Redesigning a minibinder for a BadM/Rrf2 family regulator

The target was a BadM/Rrf2 family transcriptional regulator from Desulfonatronovibrionaceae, or possibly one domain of that protein. The site in question took in the end of a helix, a pair of strands and the loops around them, along with an arginine from a helix much later in the chain.

Target sequence: MKLSTTIRYGTRLMLDMAEHNETGPIRIKTIAQRQGISEKYLEKIVRLLRKAGLVDGLRGPGGGYVLAVPPEKITMGAILEAVQGRIELCPCLGEPEHCEKHMYCKTRMVWNDINAAVSSRLHSITLADLRDSTCPVDTKEVH

The binder was a helical miniprotein of 75 residues, which at the outset could not be placed on the target with any confidence.

Starting binder sequence: PSASEIYSRMLDILRRLLARVEDDGDDAMYLQYLQRMLQRQGGDEVVLRFVARQLRRFLERNGIDDDFDLDDFFQ

In silico complex, binder last:
């Protein structure tokens, strides 16, 4: 599994919003400046996050973006699914009849188990957990 | 205090704060955002705690330290 740029930037955008939500709505330009990500790319990501119900837009002179739900209810799994779609490591959701006939469906069982474990772990981590965590390598950039 | 009582108190606080701030300003927009979140999801204790925290920070930032007692909700 590869963590796409869209996932990495979507996560950083959501975390930036959770860390700065006390100041009111946040403009994409401000997030772009803080994170070193282009406004155009963040606008694309924000559209996906809004469609998923994780972010709302507020109009007007003091407008910008806000979290649509508390960070305590936003999971890493929800963010990933919003920007990339279903978490799926196993491509072999083929015909179940073939699995029964060949007795070699055991490898599909392993991939399904791993996929479930990854999905479960991602959905167990909230945006609030990330905001409140202490990074042991805060002085080093991680992509 | 019950979740219903806390919900009602926070809606009243939001309504009163909205009457005191400039229409269409940044503060009004933020209070309206909190109000909408509370109205859509106010039966949820996580949402109630979140809104209460944001209200406390708003009051502190604006120097409003009377008329509102949110401490019971945080205990």
């Amino acid at each position: 599994m590869k963590l796409s740029t869209t996932i990495r930037y979507g996560t950083r955008l959501m975390l930036d919003m959770a860390e700065h939500n006390e100041t009111g709505p946040i403009r994409i330009k401000t997030i772009a400046q803080r994170q070193g990500i282009s406004e155009k790319y963040l606008e694309k990501i924000v559209r996906l996050l809004r469609k998923a119900g994780l972010v709302d837009g507020l109009r007007g002179p003091g407008g910008g973006y806000v979290l649509a739900v508390p960070p305590e209810k936003i999971t890493m799994g929800a963010i990933l699914e919003a920007v990339q779609g279903r978490i799926e490591l196993c491509p072999c959701l083929g015909e179940p009849e073939h699995c029964e006939k060949h007795m070699y469906c055991k490898t599909r069982m392993v991939w399904n188990d791993i996929n479930a474990a990854v999905s479960s772990r991602l959905h167990s981590i909230t945006l609030a957990d990330l905001r409140d965590s202490t990074c042991p390598v805060d002085t080093k950039e991680v992509h | 205090p019950s979740a219903s009582e806390i919900y009602s108190r926070m809606l009243d606080i939001l309504r009163r704060l909205l009457a005191r701030v400039e229409d269409d300003g940044d503060d009004a927009m933020y209070l309206q955002y909190l109000q909408r979140m509370l109205q859509r999801q106010g039966g949820d204790e996580v949402v109630l705690r979140f809104v209460a925290r944001q209200l406390r920070r708003f009051l502190e930032r604006n120097g409003i330290d009377d008329d509102f007692d949110l401490d019971d909700f945080f205990q």

All structures and effects here were computed, not measured, by comparing the predicted interfaces of different designs. In each round, a script made one or more swaps in the best design so far, called the reference.

Round 1. With Y33R, in the binder's second helix, the predicted grip on the target neither tightened nor loosened appreciably. Arginine put a flexible, positive side chain in place of an aromatic ring, but neither version settled into a reliable position. The tie therefore said little about what this position preferred, and the starting design remained the reference.

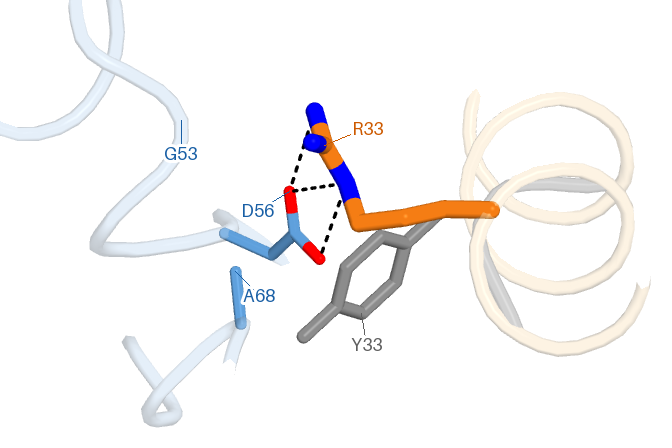
Y33R near target G53, D56 and A68, with the old binder laid onto the new pose, the old side chain in gray, the new one in orange and target residues in blue. These views use one predicted model apiece and draw its polar contacts as dashes; the text follows the consensus of the predictions, so the two can differ.

Round 2. Q41I in the second helix came with F50H and R53F in the third, and the variant's engagement with the target likely faded. Two polar side chains became hydrophobic, while a phenylalanine became a smaller, more polar histidine. With the placement uncertain before and after, no contacts could explain the decline, and the swaps were dropped.

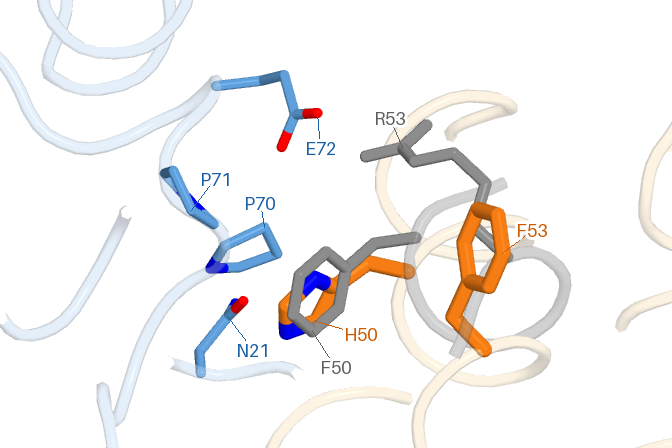
F50H and R53F, shown with target N21, P70, P71 and E72.

Round 3. With Y30Q in the second helix and F50R and R53M in the third, the binder appeared in the prediction to hold the target less tightly. It had given up two aromatic rings and shifted a positive charge along the third helix. Again there was no trustworthy pose to interpret, and the reference stayed as it was.

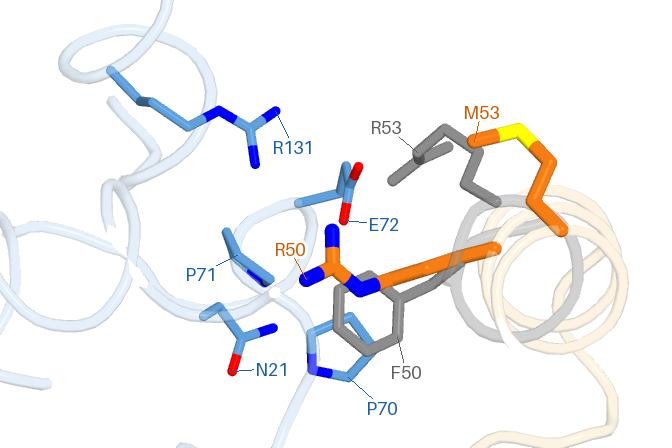
F50R and R53M, shown with target N21, P70, P71, E72 and R131.

Round 4. Within the binder's second helix, Q41F increased the predicted affinity for the target. The design now had a credible pose, with the new phenylalanine grazing target A68, V69, P70 and K73. That loop offers several nonpolar surfaces, including the hydrocarbon stem of the lysine, and these probably suited a ring better than the polar amide of glutamine. Q41F was carried forward.

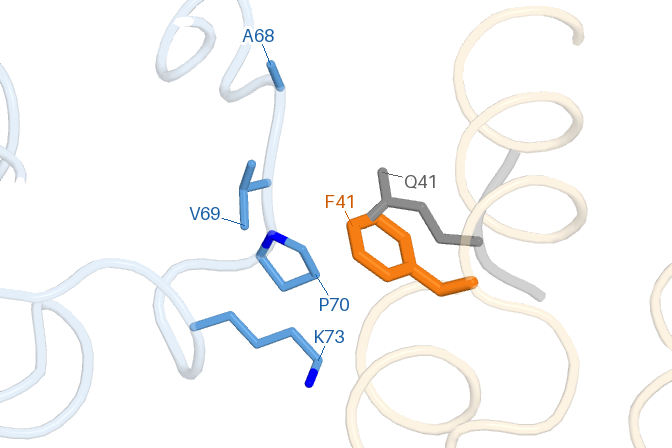
Q41F beside target A68, V69, P70 and K73.

Round 5. With Y30I in place, the target was predicted to be engaged far worse than by the reference. The tyrosine, in the binder's second helix, had rested against target G24 and P25, and with isoleucine the whole pose became uncertain. Aromatic rings sit well against proline and the exposed backbone of glycine, a fit that a shorter, branched side chain may have been unable to copy. The tyrosine stayed.

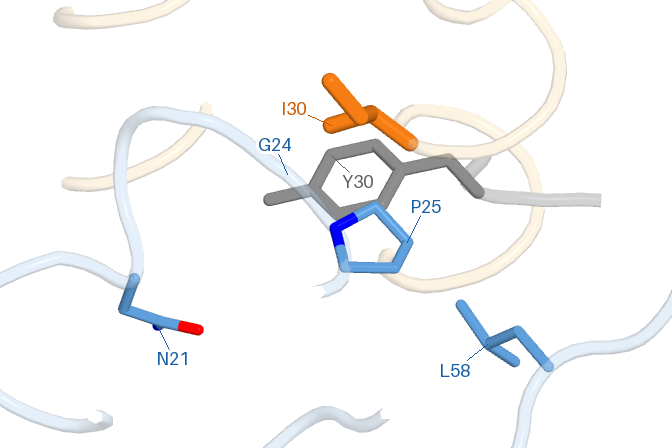
Y30I, shown with target N21, G24, P25 and L58.

Round 6. Next came Y30D, which greatly worsened predicted binding. Aspartate replaced the ring lying on target G24 and P25 with a short, charged group, and the binder again lost its defined position. Since a hydrophobic and an acidic replacement had both fared badly, the missing ring seemed the likeliest common cause. The reference was unchanged.

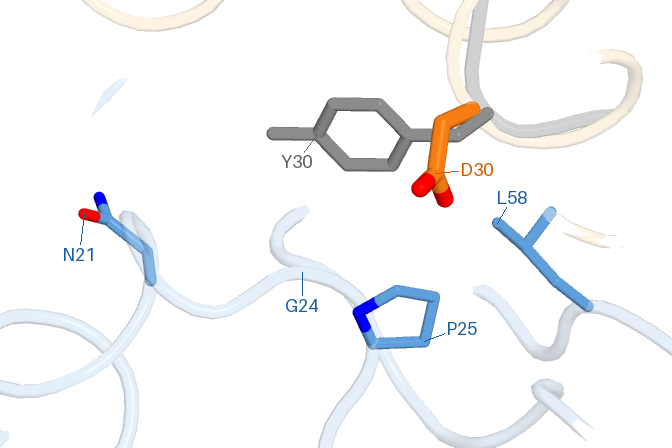
Y30D near target N21, G24, P25 and L58, with the variant laid onto the earlier design's pose.

Round 7. Under M37F in the second helix plus F50H and R61I in the third, the modelled grip on the target loosened sharply. In the reference, binder M37 had leaned on target A68, V69 and P70, binder F50 had covered target P70 and P71, and binder R61 had hydrogen bonded to the backbone of target E22. Isoleucine has no side-chain donor for such a bond, but the variant lacked a dependable pose and the blame could not be divided. All three swaps were discarded.

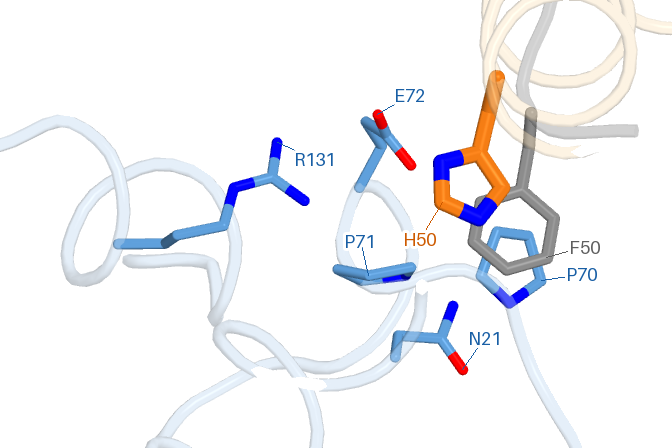
F50H, shown with target N21, P70, P71, E72 and R131.

Round 8. The M29N variant's engagement with the target likely intensified. Methionine at this position in the second helix had lain against target L58 and R59, whereas asparagine formed a hydrogen bond to the backbone of R59. A short amide can pair with exposed loop backbone, which here may have been worth more than the packing of a flexible methionine. This variant became the reference.

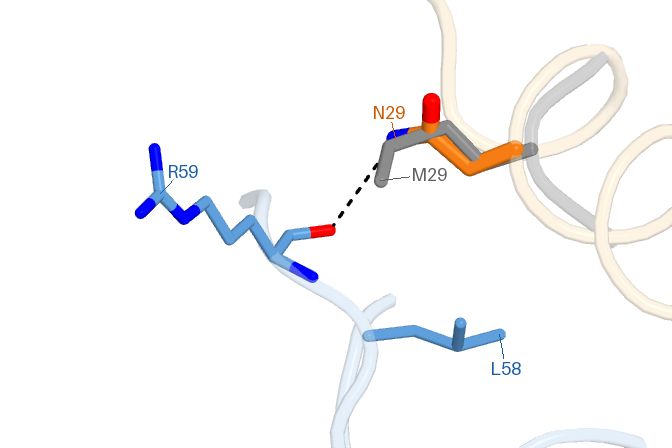
M29N beside target L58 and R59.

Round 9. With Y30I, now on the updated reference, the binder appeared in the model to bind the target much less tightly. Tyrosine had packed against target P25, but isoleucine only brushed it. Binder R53 also moved away from the like charge of target R131, though any relief from that repulsion was evidently too small to compensate. The swap was not kept.

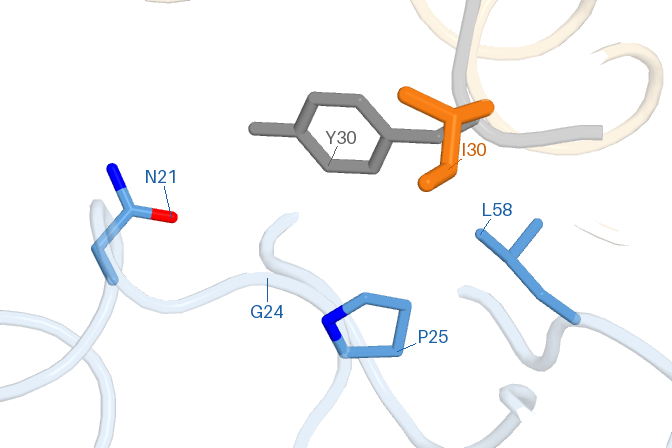
Y30I, shown with target N21, G24, P25 and L58.

Round 10. Within the second helix, R40Y decreased the binder's predicted affinity by a large margin. The arginine had made only glancing contact with target G53 and A68, and the tyrosine made no lasting contact at all. Arginine's reach or charge may have mattered, but such light contacts did not account for so large a drop. Binder R40 was retained.

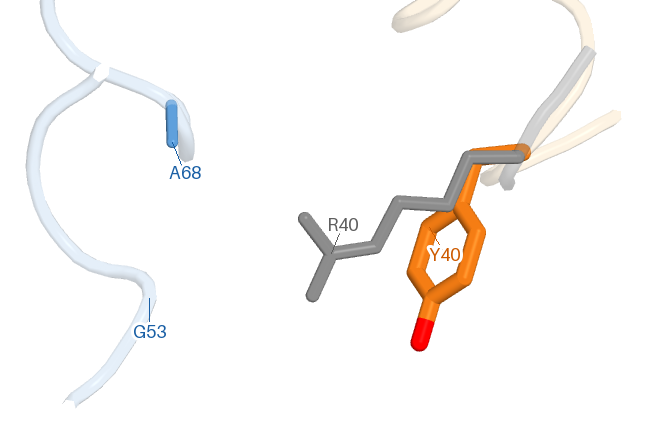
R40Y, shown with target G53 and A68.

Round 11. With D23P in a binder loop and V47A in the third helix, the target was predicted to be engaged better than by the reference. Position 23 stayed off the target in both forms. Valine had pressed on target P70 and K73, while the smaller alanine just reached P70. Elsewhere, binder D44 gained packing against target K73 and binder R36 formed a salt bridge with target D56, although binder R53 lost its bridge to target E72. Alanine may have made room for the interface to resettle, or proline may have stiffened the loop. Their effects could not be separated, and both were carried forward.

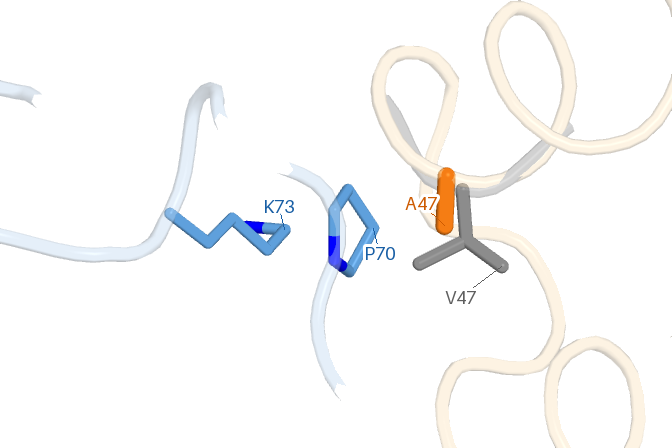
V47A beside target P70 and K73.

Round 12. The pair S4E and Q32E tended to leave predicted binding alone. These swaps added negative charges to the binder's first and second helices, at positions that had no stable contact with the target before or after. That distance from the interface plausibly explained the lack of effect, and the reference stood.

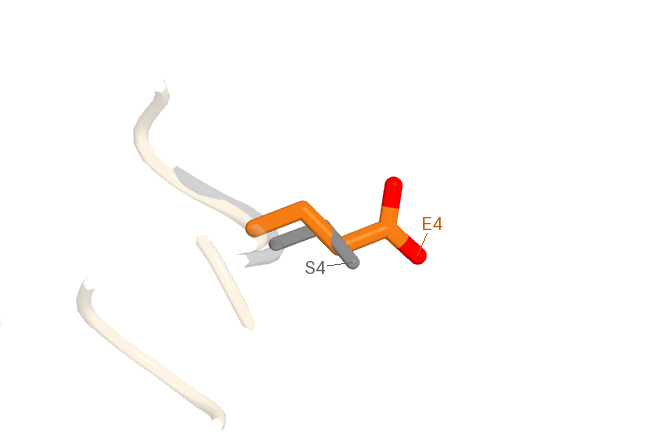
S4E, with no target residue close enough to be drawn.

Round 13. Y30I was made on the current reference, and the computed grip on the target loosened. This time isoleucine did pack on target P25, as tyrosine had. Farther away, binder R53 regained its salt bridge with target E72, while binder R61 lost its hydrogen bond to the backbone of target E22. Touching the proline was apparently not enough, and the ring may also have helped set the binder's angle. Tyrosine was kept.

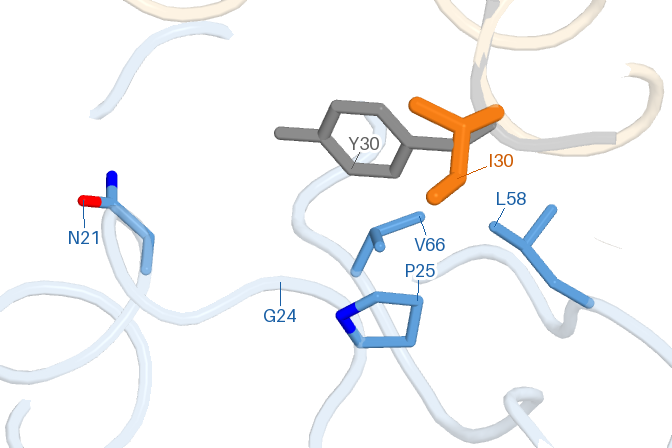
Y30I, shown with target N21, G24, P25, L58 and V66.

Round 14. With F50W and Q54L in the third helix and I64L in a loop, engagement with the target likely intensified. Phenylalanine had packed on target N21, P70 and P71. Tryptophan kept both prolines, extended to L67 and V69, and formed a hydrogen bond with N21, something its ring NH allows and phenylalanine cannot offer. Leucine at binder position 54 packed against target N21 and E22, which glutamine had only skimmed, while position 64 stayed clear of the target.
Around them, binder Y30 gained packing on target G24 and binder A47 on target P70, and binder R53 bridged to target E72. Binder M37 slipped off target V69 and P70, and binder V46 off target K73. The contacts pointed to the two helix swaps, though neither was tested alone. All three entered the reference.

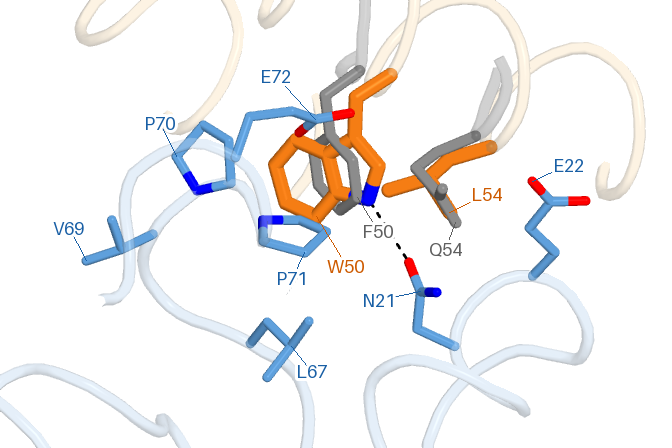
F50W and Q54L, shown with target N21, E22, L67, V69, P70, P71 and E72.

Round 15. With L54V and R61E, both in the third helix, the binder was predicted to hold the target far less tightly. The shorter valine kept contact with target E22 but not N21. Arginine had donated hydrogen bonds to the backbone of target E22 and T23, whereas glutamate scarcely reached T23 and put a negative charge in the neighbourhood of the acidic E22. Binder W50 also lost its bond to target N21 and its packing on L67 and V69. New packing by binder M37 and W50 elsewhere along the target loop did not make up the difference, and neither swap was kept.

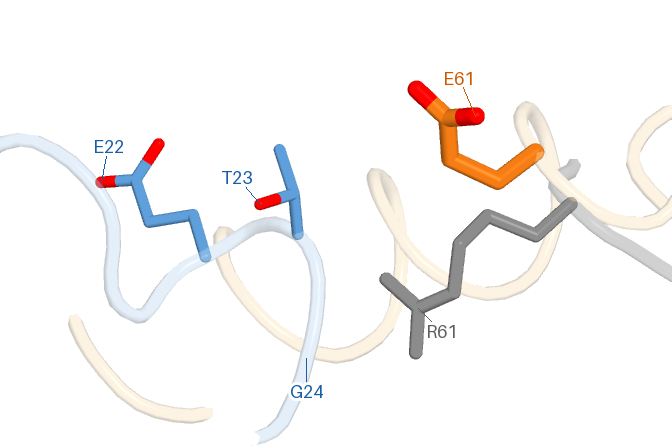
R61E beside target E22, T23 and G24.

Round 16. Within the binder, Y30S decreased the expected affinity for the target. Where tyrosine had covered target G24 and P25, serine made only faint contact with P25 and L58. Serine retained a hydroxyl group but neither the ring nor its reach, again suggesting that the broad aromatic surface was what counted. The reference was left as it was.

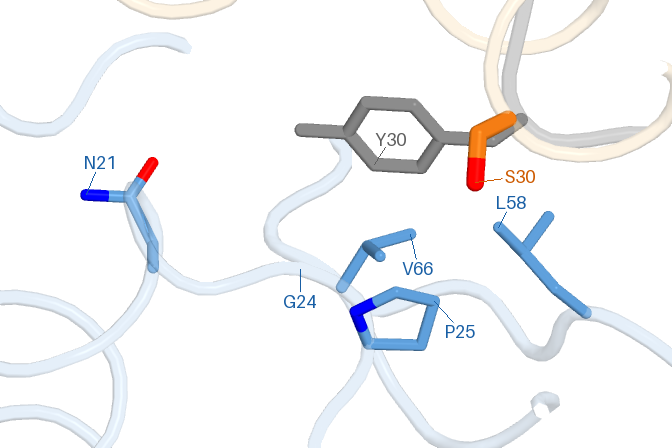
Y30S, shown with target N21, G24, P25, L58 and V66.

Round 17. With F41M in the second helix and R53K and R61N in the third, the target was modelled as far more poorly engaged than by the reference. Methionine kept target P70 and K73 but let go of V69. Lysine kept the salt bridge to target E22 but lost the one to E72, while remaining near the positive R131. Asparagine, much shorter than arginine, lost the backbone bonds to target E22 and T23. Binder W50 also lost its bond to target N21, and binder A47 its packing on target P70, though binder V46 picked up target K73. Several losses probably added up, and the set was dropped.

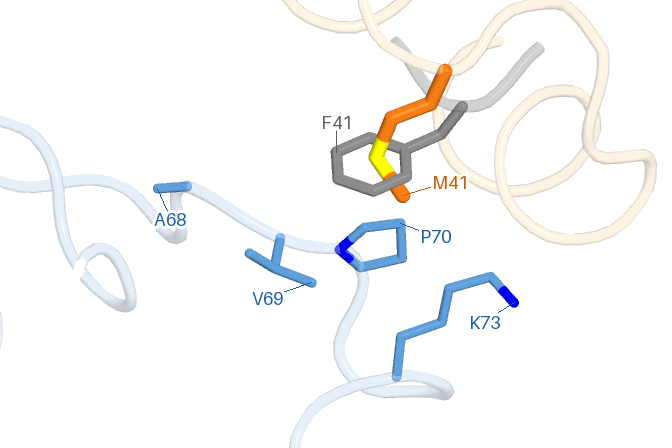
F41M beside target A68, V69, P70 and K73.

Round 18. A47V and R57Y, both in the third helix, together worsened predicted binding. Valine reached target K73 as well as P70, while binder D44 lost its packing on K73, reversing an exchange seen in round 11. Tyrosine packed on target N21 and E22 but could not replace arginine's salt bridge with E22. Binder W50 lost its bond to target N21, and binder M37 came off target A68. Crowding, the lost charge pair or both may have been responsible, and neither swap was adopted.

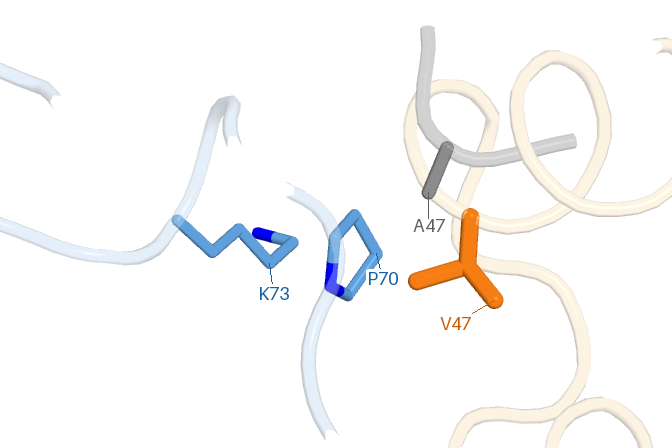
A47V beside target P70 and K73.

Round 19. With V46A, in the third helix, the predicted grip on the target stayed about the same. Alanine packed on target E72 as valine had, so the extra bulk seemed unnecessary. Binder R40 lost its hydrogen bond to the backbone of target A68, and binder W50 and R53 lost packing on target V69 and E22 respectively, with no clear cost. The reference was retained.

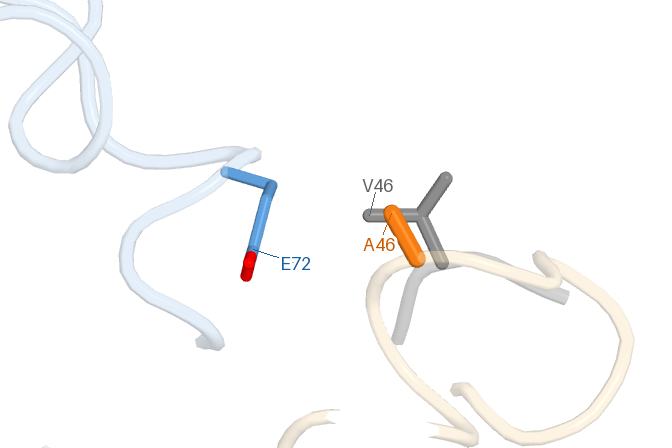
V46A beside target E72.

The best design overall came from round 14 and carried D23P, M29N, Q41F, V47A, F50W, Q54L and I64L. It was predicted to bind far better than the starting design, with a confidently modelled interface.

Final binder sequence: PSASEIYSRMLDILRRLLARVEPDGDDANYLQYLQRMLQRFGGDEVALRWVARLLRRFLERNGLDDDFDLDDFFQ

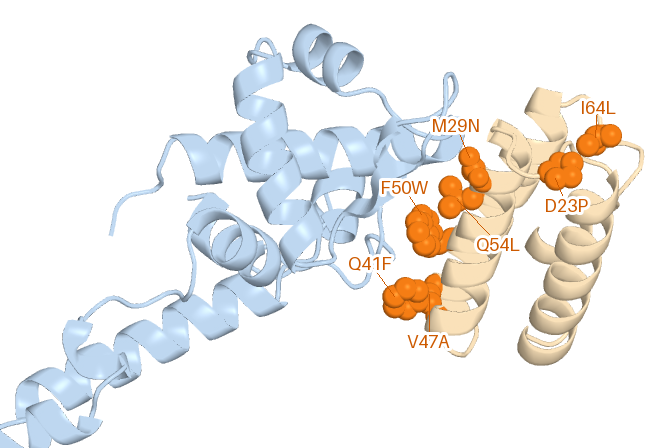
The whole final complex, with the target in pale blue, the binder in pale orange and the side chains that differ from the start as orange spheres.

The predictions favored a binder that laid aromatic rings from its second and third helices against the target's proline-containing loops. The firmest evidence was for binder Y30 on target G24 and P25, where isoleucine, aspartate and serine all did worse, and for binder F41 on target V69, P70 and K73. Tryptophan at binder position 50, spanning target L67, V69, P70 and P71 and bonding to N21, belonged to a favored combination with leucine at 54. So did a small alanine at 47, facing target P70.

Around those rings, the models favored long, positive side chains. Binder R53 and R57 paired with target E22, R53 also reached target E72, and binder R61 bonded to the backbone of target E22 and T23, although these arginines were only changed alongside other residues. Single swaps supported arginine over tyrosine at binder position 40 and asparagine over methionine at 29, even though N29 was not among the final contacts. Binder D26 at target P61 and G62, Y33 at target L58, V66 and L67, M37 at target A68, and D44 at target K73 completed the interface, with their individual worth unsettled.

The predictions argued against removing the ring at binder position 30, against combinations that took arginines off the third helix, and against those that cost W50 its hydrogen bond. Glutamates at positions 4 and 32, or alanine at 46, made little computed difference.